Editing an antibody Fv against a DUF2027 protein

The target was a DUF2027 domain-containing protein from Chitinophagaceae, possibly just one domain of it. The binding site spanned several strands and their adjoining loops, mixing many acidic side chains with aromatic ones and arginines.

Target sequence: MIKFSELKQGDYVIAEYEGSRREGEVVRLNGDEKQVCVETEVQEFWYEPDDLYPIPMSDEAMKNLNFSKEIMPDGVVKYKKGSFRMVIPKEGDFSVVEMWYREDRRDHPDVHYVHQLQNHYLQMTKVHLTKEVMA

Starting Fv: VH: QVQLVQSGAEVKKPGASVKVSCKASGYTSTNAWIHWVRQAPGQGLEWMGYIIAKYGKAEYNQKFKDRVTMTRDTSTSTVYMELSSLRSEDTAVYYCARPDPDSIEKIYWGQGTLVTVSS VL: DVVMTQSPLSLPVTLGQPASISCRSSQSLVSYNGNTYLHWFQQRPGQSPRRLIYKASNRASGVPDRFSGSGSGTDFTLKISRVEAEDVGVYYCSQTYDIYRTFGGGTKVEIK

This is the structural model for those sequences.
Amino acid sequence: MIKFSELKQGDYVIAEYEGSRREGEVVRLNGDEKQVCVETEVQEFWYEPDDLYPIPMSDEAMKNLNFSKEIMPDGVVKYKKGSFRMVIPKEGDFSVVEMWYREDRRDHPDVHYVHQLQNHYLQMTKVHLTKEVMA
Amino acid sequence: QVQLVQSGAEVKKPGASVKVSCKASGYTSTNAWIHWVRQAPGQGLEWMGYIIAKYGKAEYNQKFKDRVTMTRDTSTSTVYMELSSLRSEDTAVYYCARPDPDSIEKIYWGQGTLVTVSS
Amino acid sequence: DVVMTQSPLSLPVTLGQPASISCRSSQSLVSYNGNTYLHWFQQRPGQSPRRLIYKASNRASGVPDRFSGSGSGTDFTLKISRVEAEDVGVYYCSQTYDIYRTFGGGTKVEIK
Repeated sequence: MIKFSELKQGDYVIAEYEGSRREGEVVRLNGDEKQVCVETEVQEFWYEPDDLYPIPMSDEAMKNLNFSKEIMPDGVVKYKKGSFRMVIPKEGDFSVVEMWYREDRRDHPDVHYVHQLQNHYLQMTKVHLTKEVMA
Repeated sequence: QVQLVQSGAEVKKPGASVKVSCKASGYTSTNAWIHWVRQAPGQGLEWMGYIIAKYGKAEYNQKFKDRVTMTRDTSTSTVYMELSSLRSEDTAVYYCARPDPDSIEKIYWGQGTLVTVSS
Repeated sequence: DVVMTQSPLSLPVTLGQPASISCRSSQSLVSYNGNTYLHWFQQRPGQSPRRLIYKASNRASGVPDRFSGSGSGTDFTLKISRVEAEDVGVYYCSQTYDIYRTFGGGTKVEIK
């Protein structure tokens, strides 16, 4: 489960209702009632944090976030978006993550989920990481 | 087919309490969010709150927070709305409703329960 | 609380003519992602309300093309291009932007 304090507007999560799970975007937060408004492909709805699940990091998730991918000769994989880079030790191994924005570097072994990547990206670049492709 | 069946009409005196039931018919679901909405005669709809049957957790409209309690019984697929310290202004039809977050057009409404508060 | 104000309260309409219902919110209903959390419900005589329009302008499934919603921010309009006898009833705007949902006062549509 996701702690309410981990979530920000724009974060991607999985929302569950009556056994159905859908990916969605956090569009509003209510701190007093600890409710999270998530917009899925169907509609916006307010959820308990216990009904929200993190999206695991994956190659597909990085592709959906519009990162370009480069596999180095030694097997290291780099994901790039503008001046931001994320480096993993080998394809599919998101257990250890290194992030760069220009010359600023972070080691974030606790980045296992898309919303955590989004929050670090925002802190480093001051821009929200989204699935939207800029025209 | 999911149906919500509510308890029958009630007549109450001012200061009393009323407890309206809402039972899922033909389908048992413990993971449902049940909203309560009332409509006074000739008036508009007024949202009172909801209960999450899975957790027994309720969220109330601030207007009613001091007088409303919502509970559930998962063994019978039934939720309850209790409104205390009744006034004549509480005379209304009380509806339970189950919105479906997976279908924008699907809201399952109970048939309504008329509560009349008169001296 | 977000206050929803509808006008008119009563709308007598000649069959086959257009109808227009206004709804105003006390604050913007536009979220971070640009979506507007304003909805329209129809309550026919003796029936429970049904969702007609969602997110300001999207028709729910099975809603005829003569119904359309428009507006953004705080000012919204529901239009019926050609009123039919089955359109008699009370129409409500509602918002889900705030966790404490609110409704407009309703507009009663009648045939003259």

Antibody residues carry HC (heavy chain) or LC (light chain), and unprefixed residues belong to the target. Numbering runs sequentially along each chain, without an antibody scheme. Every structure and binding outcome here was computed, and none was measured. Each candidate was built on the current lead, the best design up to that point, and compared with it.

1. HC W33→R, in CDR-H1, was predicted to strengthen binding greatly. The tryptophan had rested against Y17, F45, W46 and Y47, with a backbone hydrogen bond to Y17. Arginine kept only W46 from that aromatic cluster but hydrogen-bonded to Q35 and the W46 backbone. Its long reach and polar tip probably suited this spot better than a large ring did. This candidate became the current lead.

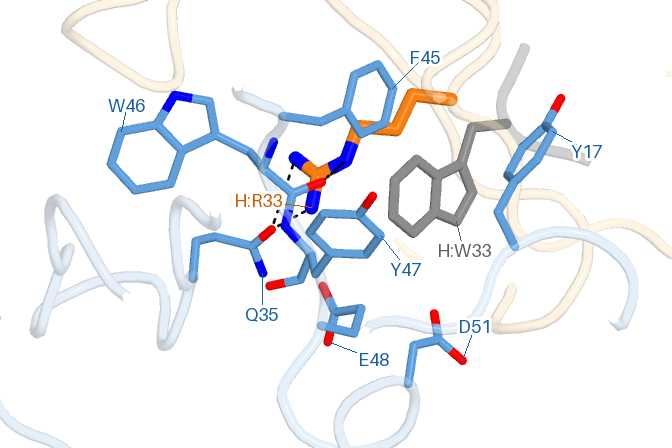
HC W33→R near target Y17, Q35, F45, W46 and Y47, with the old side chain gray, the new one orange and target residues blue. These views use one predicted model apiece and draw its polar contacts as dashes; the description keeps to bonds found in a majority of the models.

2. The HC N31→Y variant, also in CDR-H1, showed poorer predicted binding. Asparagine had hydrogen-bonded to E16, D51 and the backbones of E16 and E18, while lying against Y17 and D51. Tyrosine merely leaned on E18. A compact amide can both donate and accept hydrogen bonds, and the bulky ring apparently could not serve the same network.

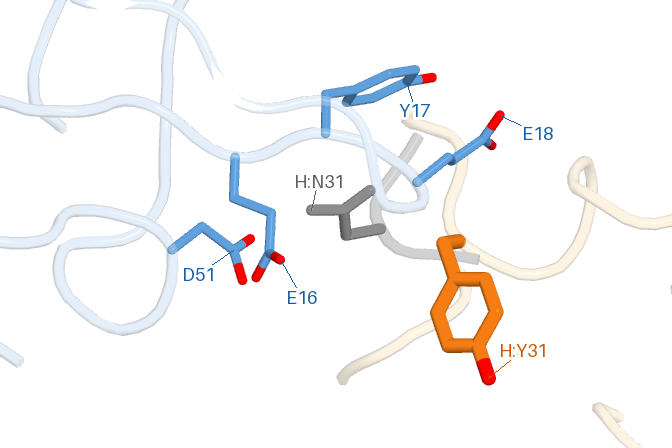
HC N31→Y near target E16, Y17, E18 and D51.

3. In the HC D102→I variant, the modelled interaction with the target was greatly weakened. This CDR-H3 aspartate had formed a salt bridge with R22, which a hydrocarbon side chain cannot do. Losing that charge pair was a plausible cause, but the complex could not be placed reliably, so the new contacts were unknown.

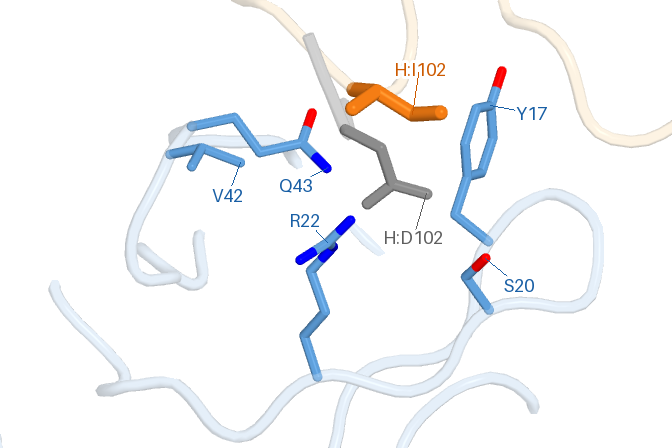
HC D102→I near target Y17, S20, R22, V42 and Q43.

4. Predicted engagement of the target by the HC K57→Y variant fell sharply. In CDR-H2, the lysine had lain along E48, formed a salt bridge with it and hydrogen-bonded to the E33 backbone. Tyrosine offered only a hydrogen bond to E33, and LC Y32 lost touch with V27. A neutral ring seemed a poor substitute for a flexible cation among these glutamates.

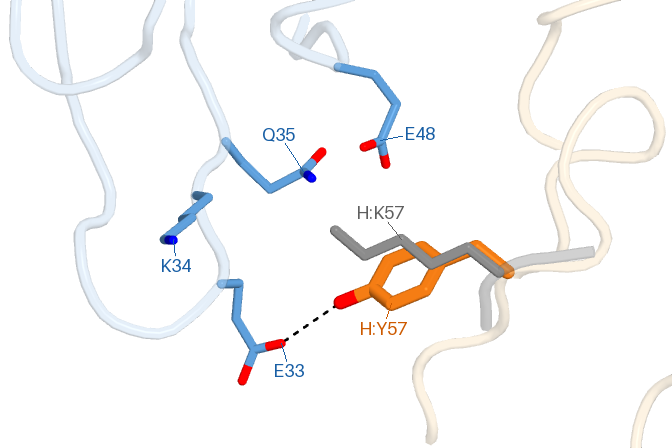
HC K57→Y near target E33, K34, Q35 and E48.

5. The computed verdict on HC K57→N was reduced binding. Asparagine hydrogen-bonded to E48, but gave up lysine's salt bridge, its packing and its bond to the E33 backbone. The setback was smaller than with tyrosine. Together, these candidates suggested that a polar contact with E48 helped, while lysine's charge and length helped more.

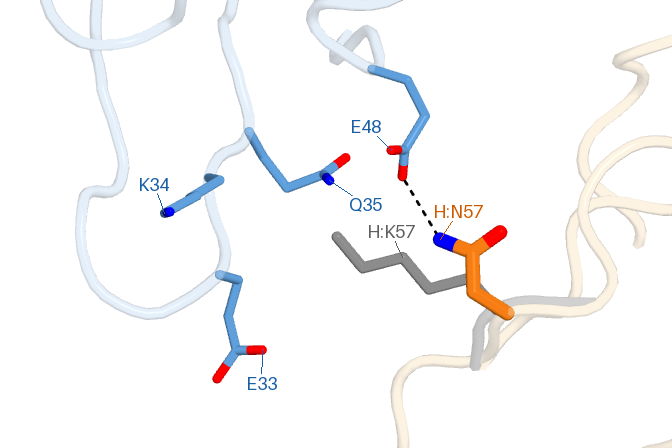
HC K57→N near target E33, K34, Q35 and E48.

6. LC N33→M, in CDR-L1, was expected to leave binding about the same. Methionine sat against V27, as asparagine had. Nearby, LC Y37 gained contact with C37 but lost its hydrogen bond to E39, while LC T96 lost its bond to E44 and LC Y32 left G10. The flexible nonpolar side chain seemed tolerated without offering a net gain, and the edit was not kept.

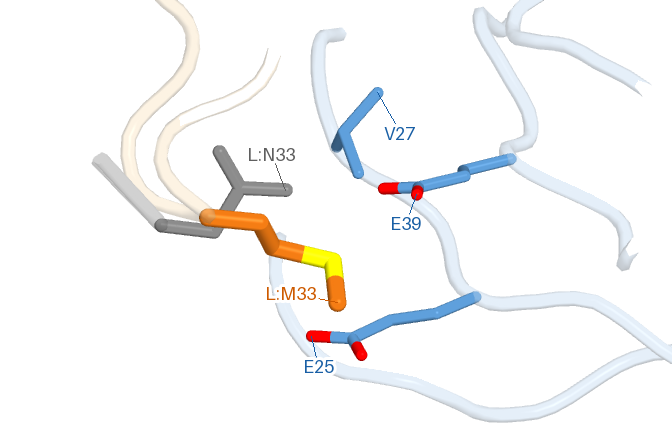
LC N33→M near target E25, V27 and E39.

7. The LC S31→D variant showed much poorer predicted binding. The CDR-L1 serine had hydrogen-bonded to the V27 backbone. Aspartate found no lasting partner, and the antibody settled into a different placement. A carboxylate cannot ordinarily donate a hydrogen bond as a hydroxyl does, and this acidic surface may also have repelled it.

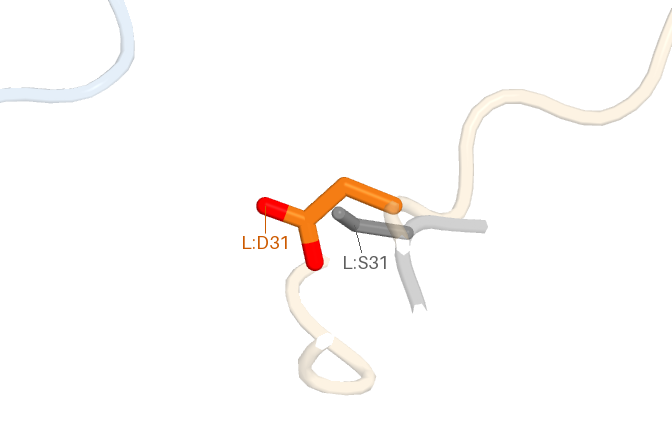
LC S31→D, with the old binder laid onto the new placement and no target residue near enough to draw.

8. In the variant combining HC Y55→L, HC I104→S and LC S31→T, the modelled interaction was greatly weakened. Beforehand, HC Y55 in CDR-H2 had covered E48, D50 and D51 and hydrogen-bonded to D51. HC I104 in CDR-H3 had touched Q43, and LC S31 had bonded to the V27 backbone. The edits removed an aromatic ring with its hydroxyl, trimmed a nonpolar side chain and added a branch. No dependable arrangement emerged, and the loss could not be assigned to any one edit.

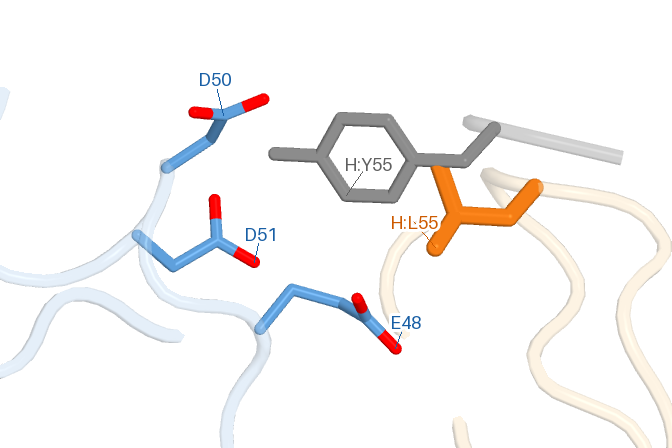
HC Y55→L near target E48, D50 and D51.

9. Predicted engagement by the LC Y97→W variant increased. This CDR-L3 tyrosine had lain against R28 and hydrogen-bonded to it through both backbone and side chain. Tryptophan kept the packing and the backbone bond, but not the side-chain bond. Its broader ring may have made a better surface for the arginine, as in cation–π interactions. This candidate became the current lead, carrying HC R33 with it.

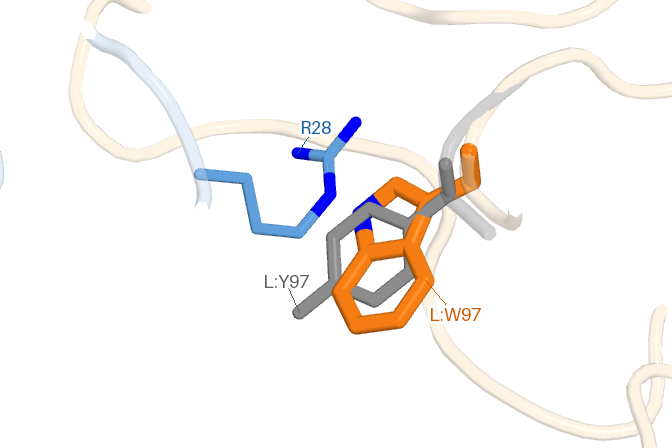
LC Y97→W beside target R28.

10. The computed verdict on LC N33→F was reduced binding. In the current lead, this asparagine had hydrogen-bonded to E39, whereas phenylalanine touched G10. Across the interface, HC R33 lost its Q35 bond and W46 packing, with HC Y50 and HC E59 bonding to Q35 instead. HC R98 also lost its bond to Y17. Since methionine had been tolerated, the rigid nonpolar ring may have disturbed the overall fit.

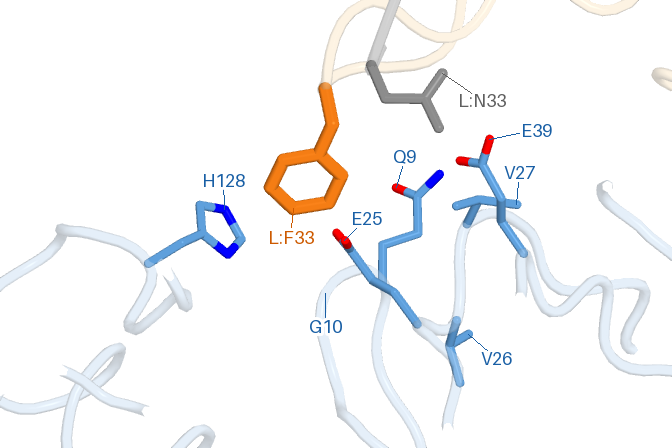
LC N33→F near target Q9, G10, E25, V27 and E39.

11. LC I99→F, in CDR-L3, was predicted to weaken binding. Phenylalanine retained isoleucine's contacts with E33, Q35 and W46 and added N30, while HC R33 gained a salt bridge to E48. However, HC K54 lost its salt bridge to D51, and HC K57 and HC E59 lost contacts with E33. The extra bulk may have displaced CDR-H2, costing more than it added.

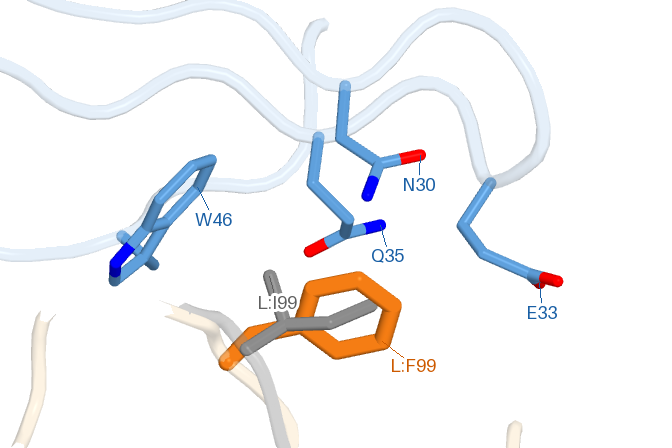
LC I99→F near target N30, E33, Q35 and W46.

12. The variant with HC R33→S, HC Y55→T and HC P101→Y showed much poorer predicted binding. Serine replaced arginine's Q35 and W46 contacts with a backbone bond to Y17. Threonine only grazed E48, leaving D50 and D51. In CDR-H3, tyrosine kept proline's Y17 and F45 contacts and reached S20, R22 and the A15 backbone, but lost a backbone bond to Q43. The shortened side chains may have outweighed those additions, though this candidate could not separate their effects.

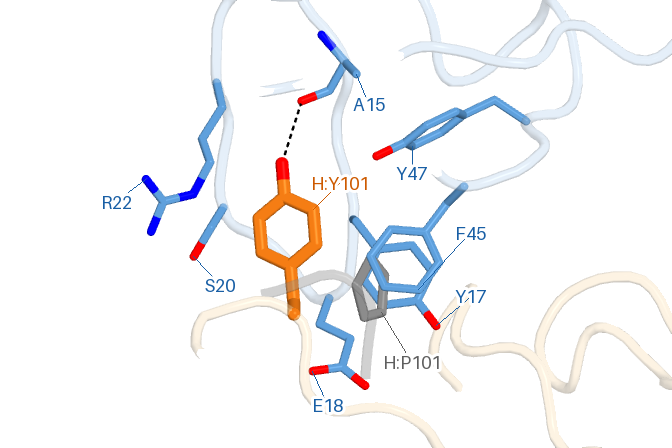
HC P101→Y near target A15, Y17, S20, R22 and F45.

13. In the LC Y32→I variant, the modelled interaction was roughly preserved. Isoleucine kept this CDR-L1 position against Q9 and V27 but lacked tyrosine's hydrogen bond to E25, and LC Y37 slipped off R28. Nonpolar coverage seemed to matter more here than the hydroxyl. The current lead retained its tyrosine.

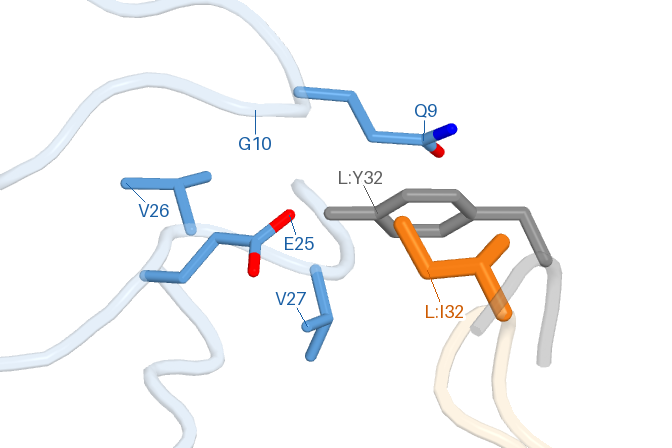
LC Y32→I near target Q9, G10, E25 and V27.

14. Predicted engagement by the HC Y55→F variant dropped steeply. Without the hydroxyl, the ring lost its hydrogen bond to D51 and its packing on D50 and D51, keeping only E48. HC N31 also lost hold of D51. The hydroxyl probably anchored this part of the interface, which was consistent with the earlier leucine and threonine combinations.

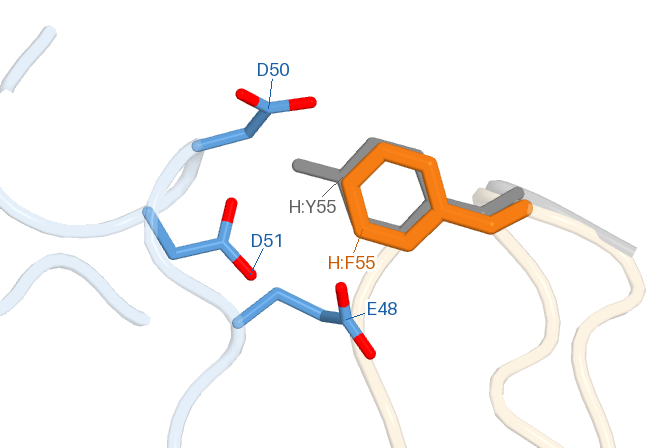
HC Y55→F near target E48, D50 and D51.

15. The computed verdict on HC P101→N was reduced binding. Asparagine kept the Y17 contact and the backbone bond to Q43, and added contact with E18 and a backbone bond to R22. It lost proline's contact with F45, however, and HC R98 no longer bonded to Y17. Proline likely contributed both a nonpolar face and stiffness to CDR-H3.

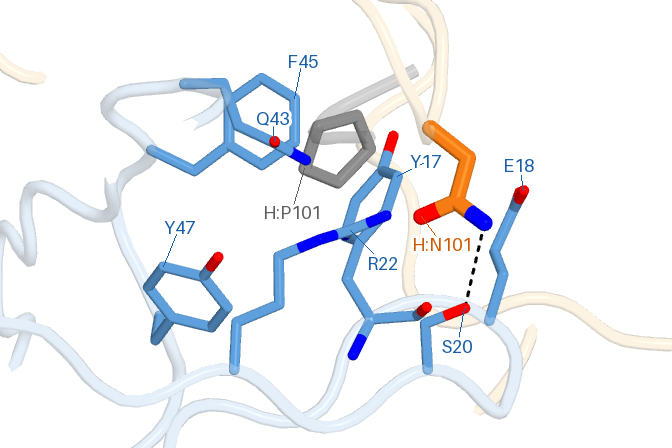
HC P101→N near target Y17, E18, R22, Q43 and F45.

16. HC R33→I was expected to weaken binding greatly. Isoleucine nestled against Y17 and F45, abandoning arginine's bonds to Q35 and the W46 backbone. HC Y50 and HC E59 picked up Q35, but HC N31 lost bonds to E16, D51 and the E18 backbone. As with the original tryptophan, covering the aromatic cluster appeared less valuable than arginine's polar reach.

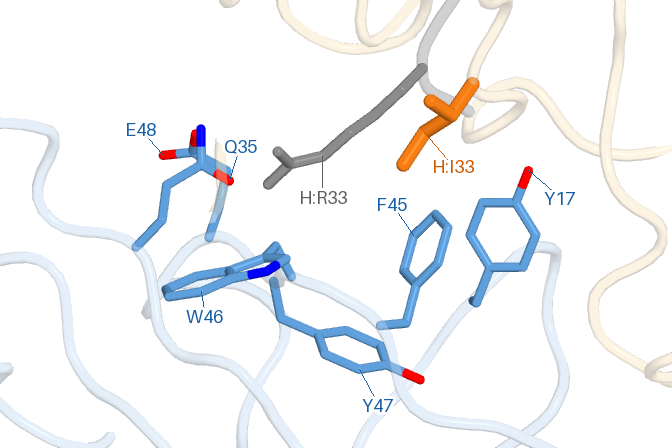
HC R33→I near target Y17, Q35, F45 and W46.

17. The variant with HC I104→V, LC N33→H and LC A60→V showed better predicted binding. The smaller HC V104 still touched Q43. Histidine traded asparagine's hydrogen bond to E39 for packing and a hydrogen bond with E25, a reasonable partner for a polar ring. LC position 60, in CDR-L2, made no persistent target contact before or after. The E25 contact was a possible explanation, but no edit was tested alone. All three were kept.

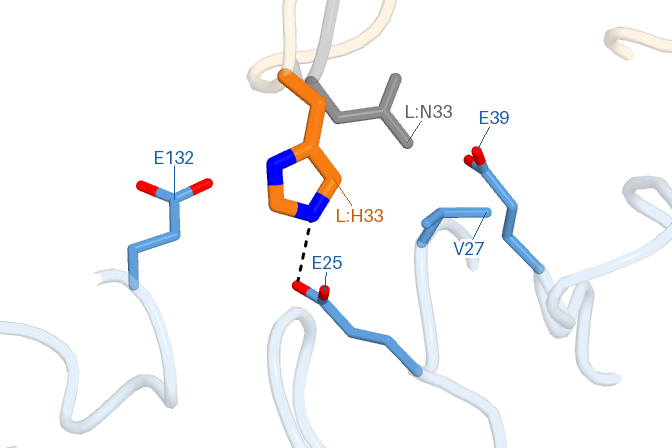
LC N33→H near target E25, V27, E39 and E132.

That last candidate was the best overall, with a confidently modelled interface and far better predicted binding than the start. It carried HC W33→R, HC I104→V, LC N33→H, LC A60→V and LC Y97→W.

Final Fv: VH: QVQLVQSGAEVKKPGASVKVSCKASGYTSTNARIHWVRQAPGQGLEWMGYIIAKYGKAEYNQKFKDRVTMTRDTSTSTVYMELSSLRSEDTAVYYCARPDPDSVEKIYWGQGTLVTVSS VL: DVVMTQSPLSLPVTLGQPASISCRSSQSLVSYHGNTYLHWFQQRPGQSPRRLIYKASNRVSGVPDRFSGSGSGTDFTLKISRVEAEDVGVYYCSQTWDIYRTFGGGTKVEIK

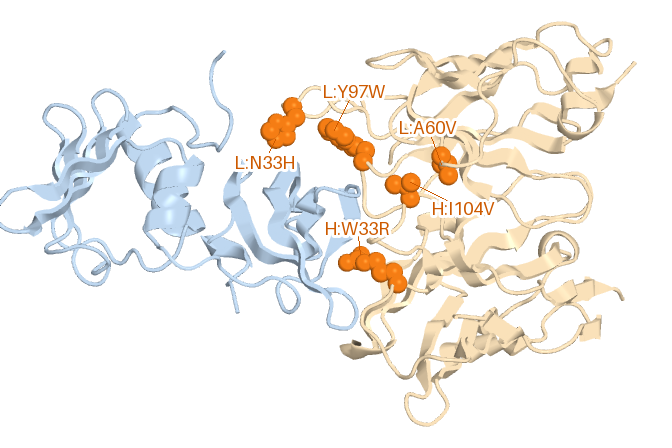
The whole final complex, with the target pale blue, the binder pale orange and side chains that differ from the start as orange spheres.

The predictions favored a binder that met this acidic surface with well-placed hydrogen-bond donors and matching charges. On the heavy chain, that meant HC R33 reaching Q35 and the W46 backbone, a compact amide at HC N31, the hydroxyl of HC Y55 at D51, and the cation of HC K57 at E48. In CDR-H3, they favored HC P101 against Y17 and F45, and an acid at HC D102 opposite R22.

On the light chain, they favored a broad aromatic, LC W97, against R28 and a moderately sized aliphatic, LC I99, beside W46. CDR-L1 allowed some freedom, accepting isoleucine at LC 32 and methionine or, in combination, histidine at LC 33. The models argued against an acid at LC 31, phenylalanine at LC 33 or LC 99, and replacing the heavy chain's polar anchors with nonpolar groups. Extra contacts were no guarantee of better predicted binding when existing ones were lost elsewhere.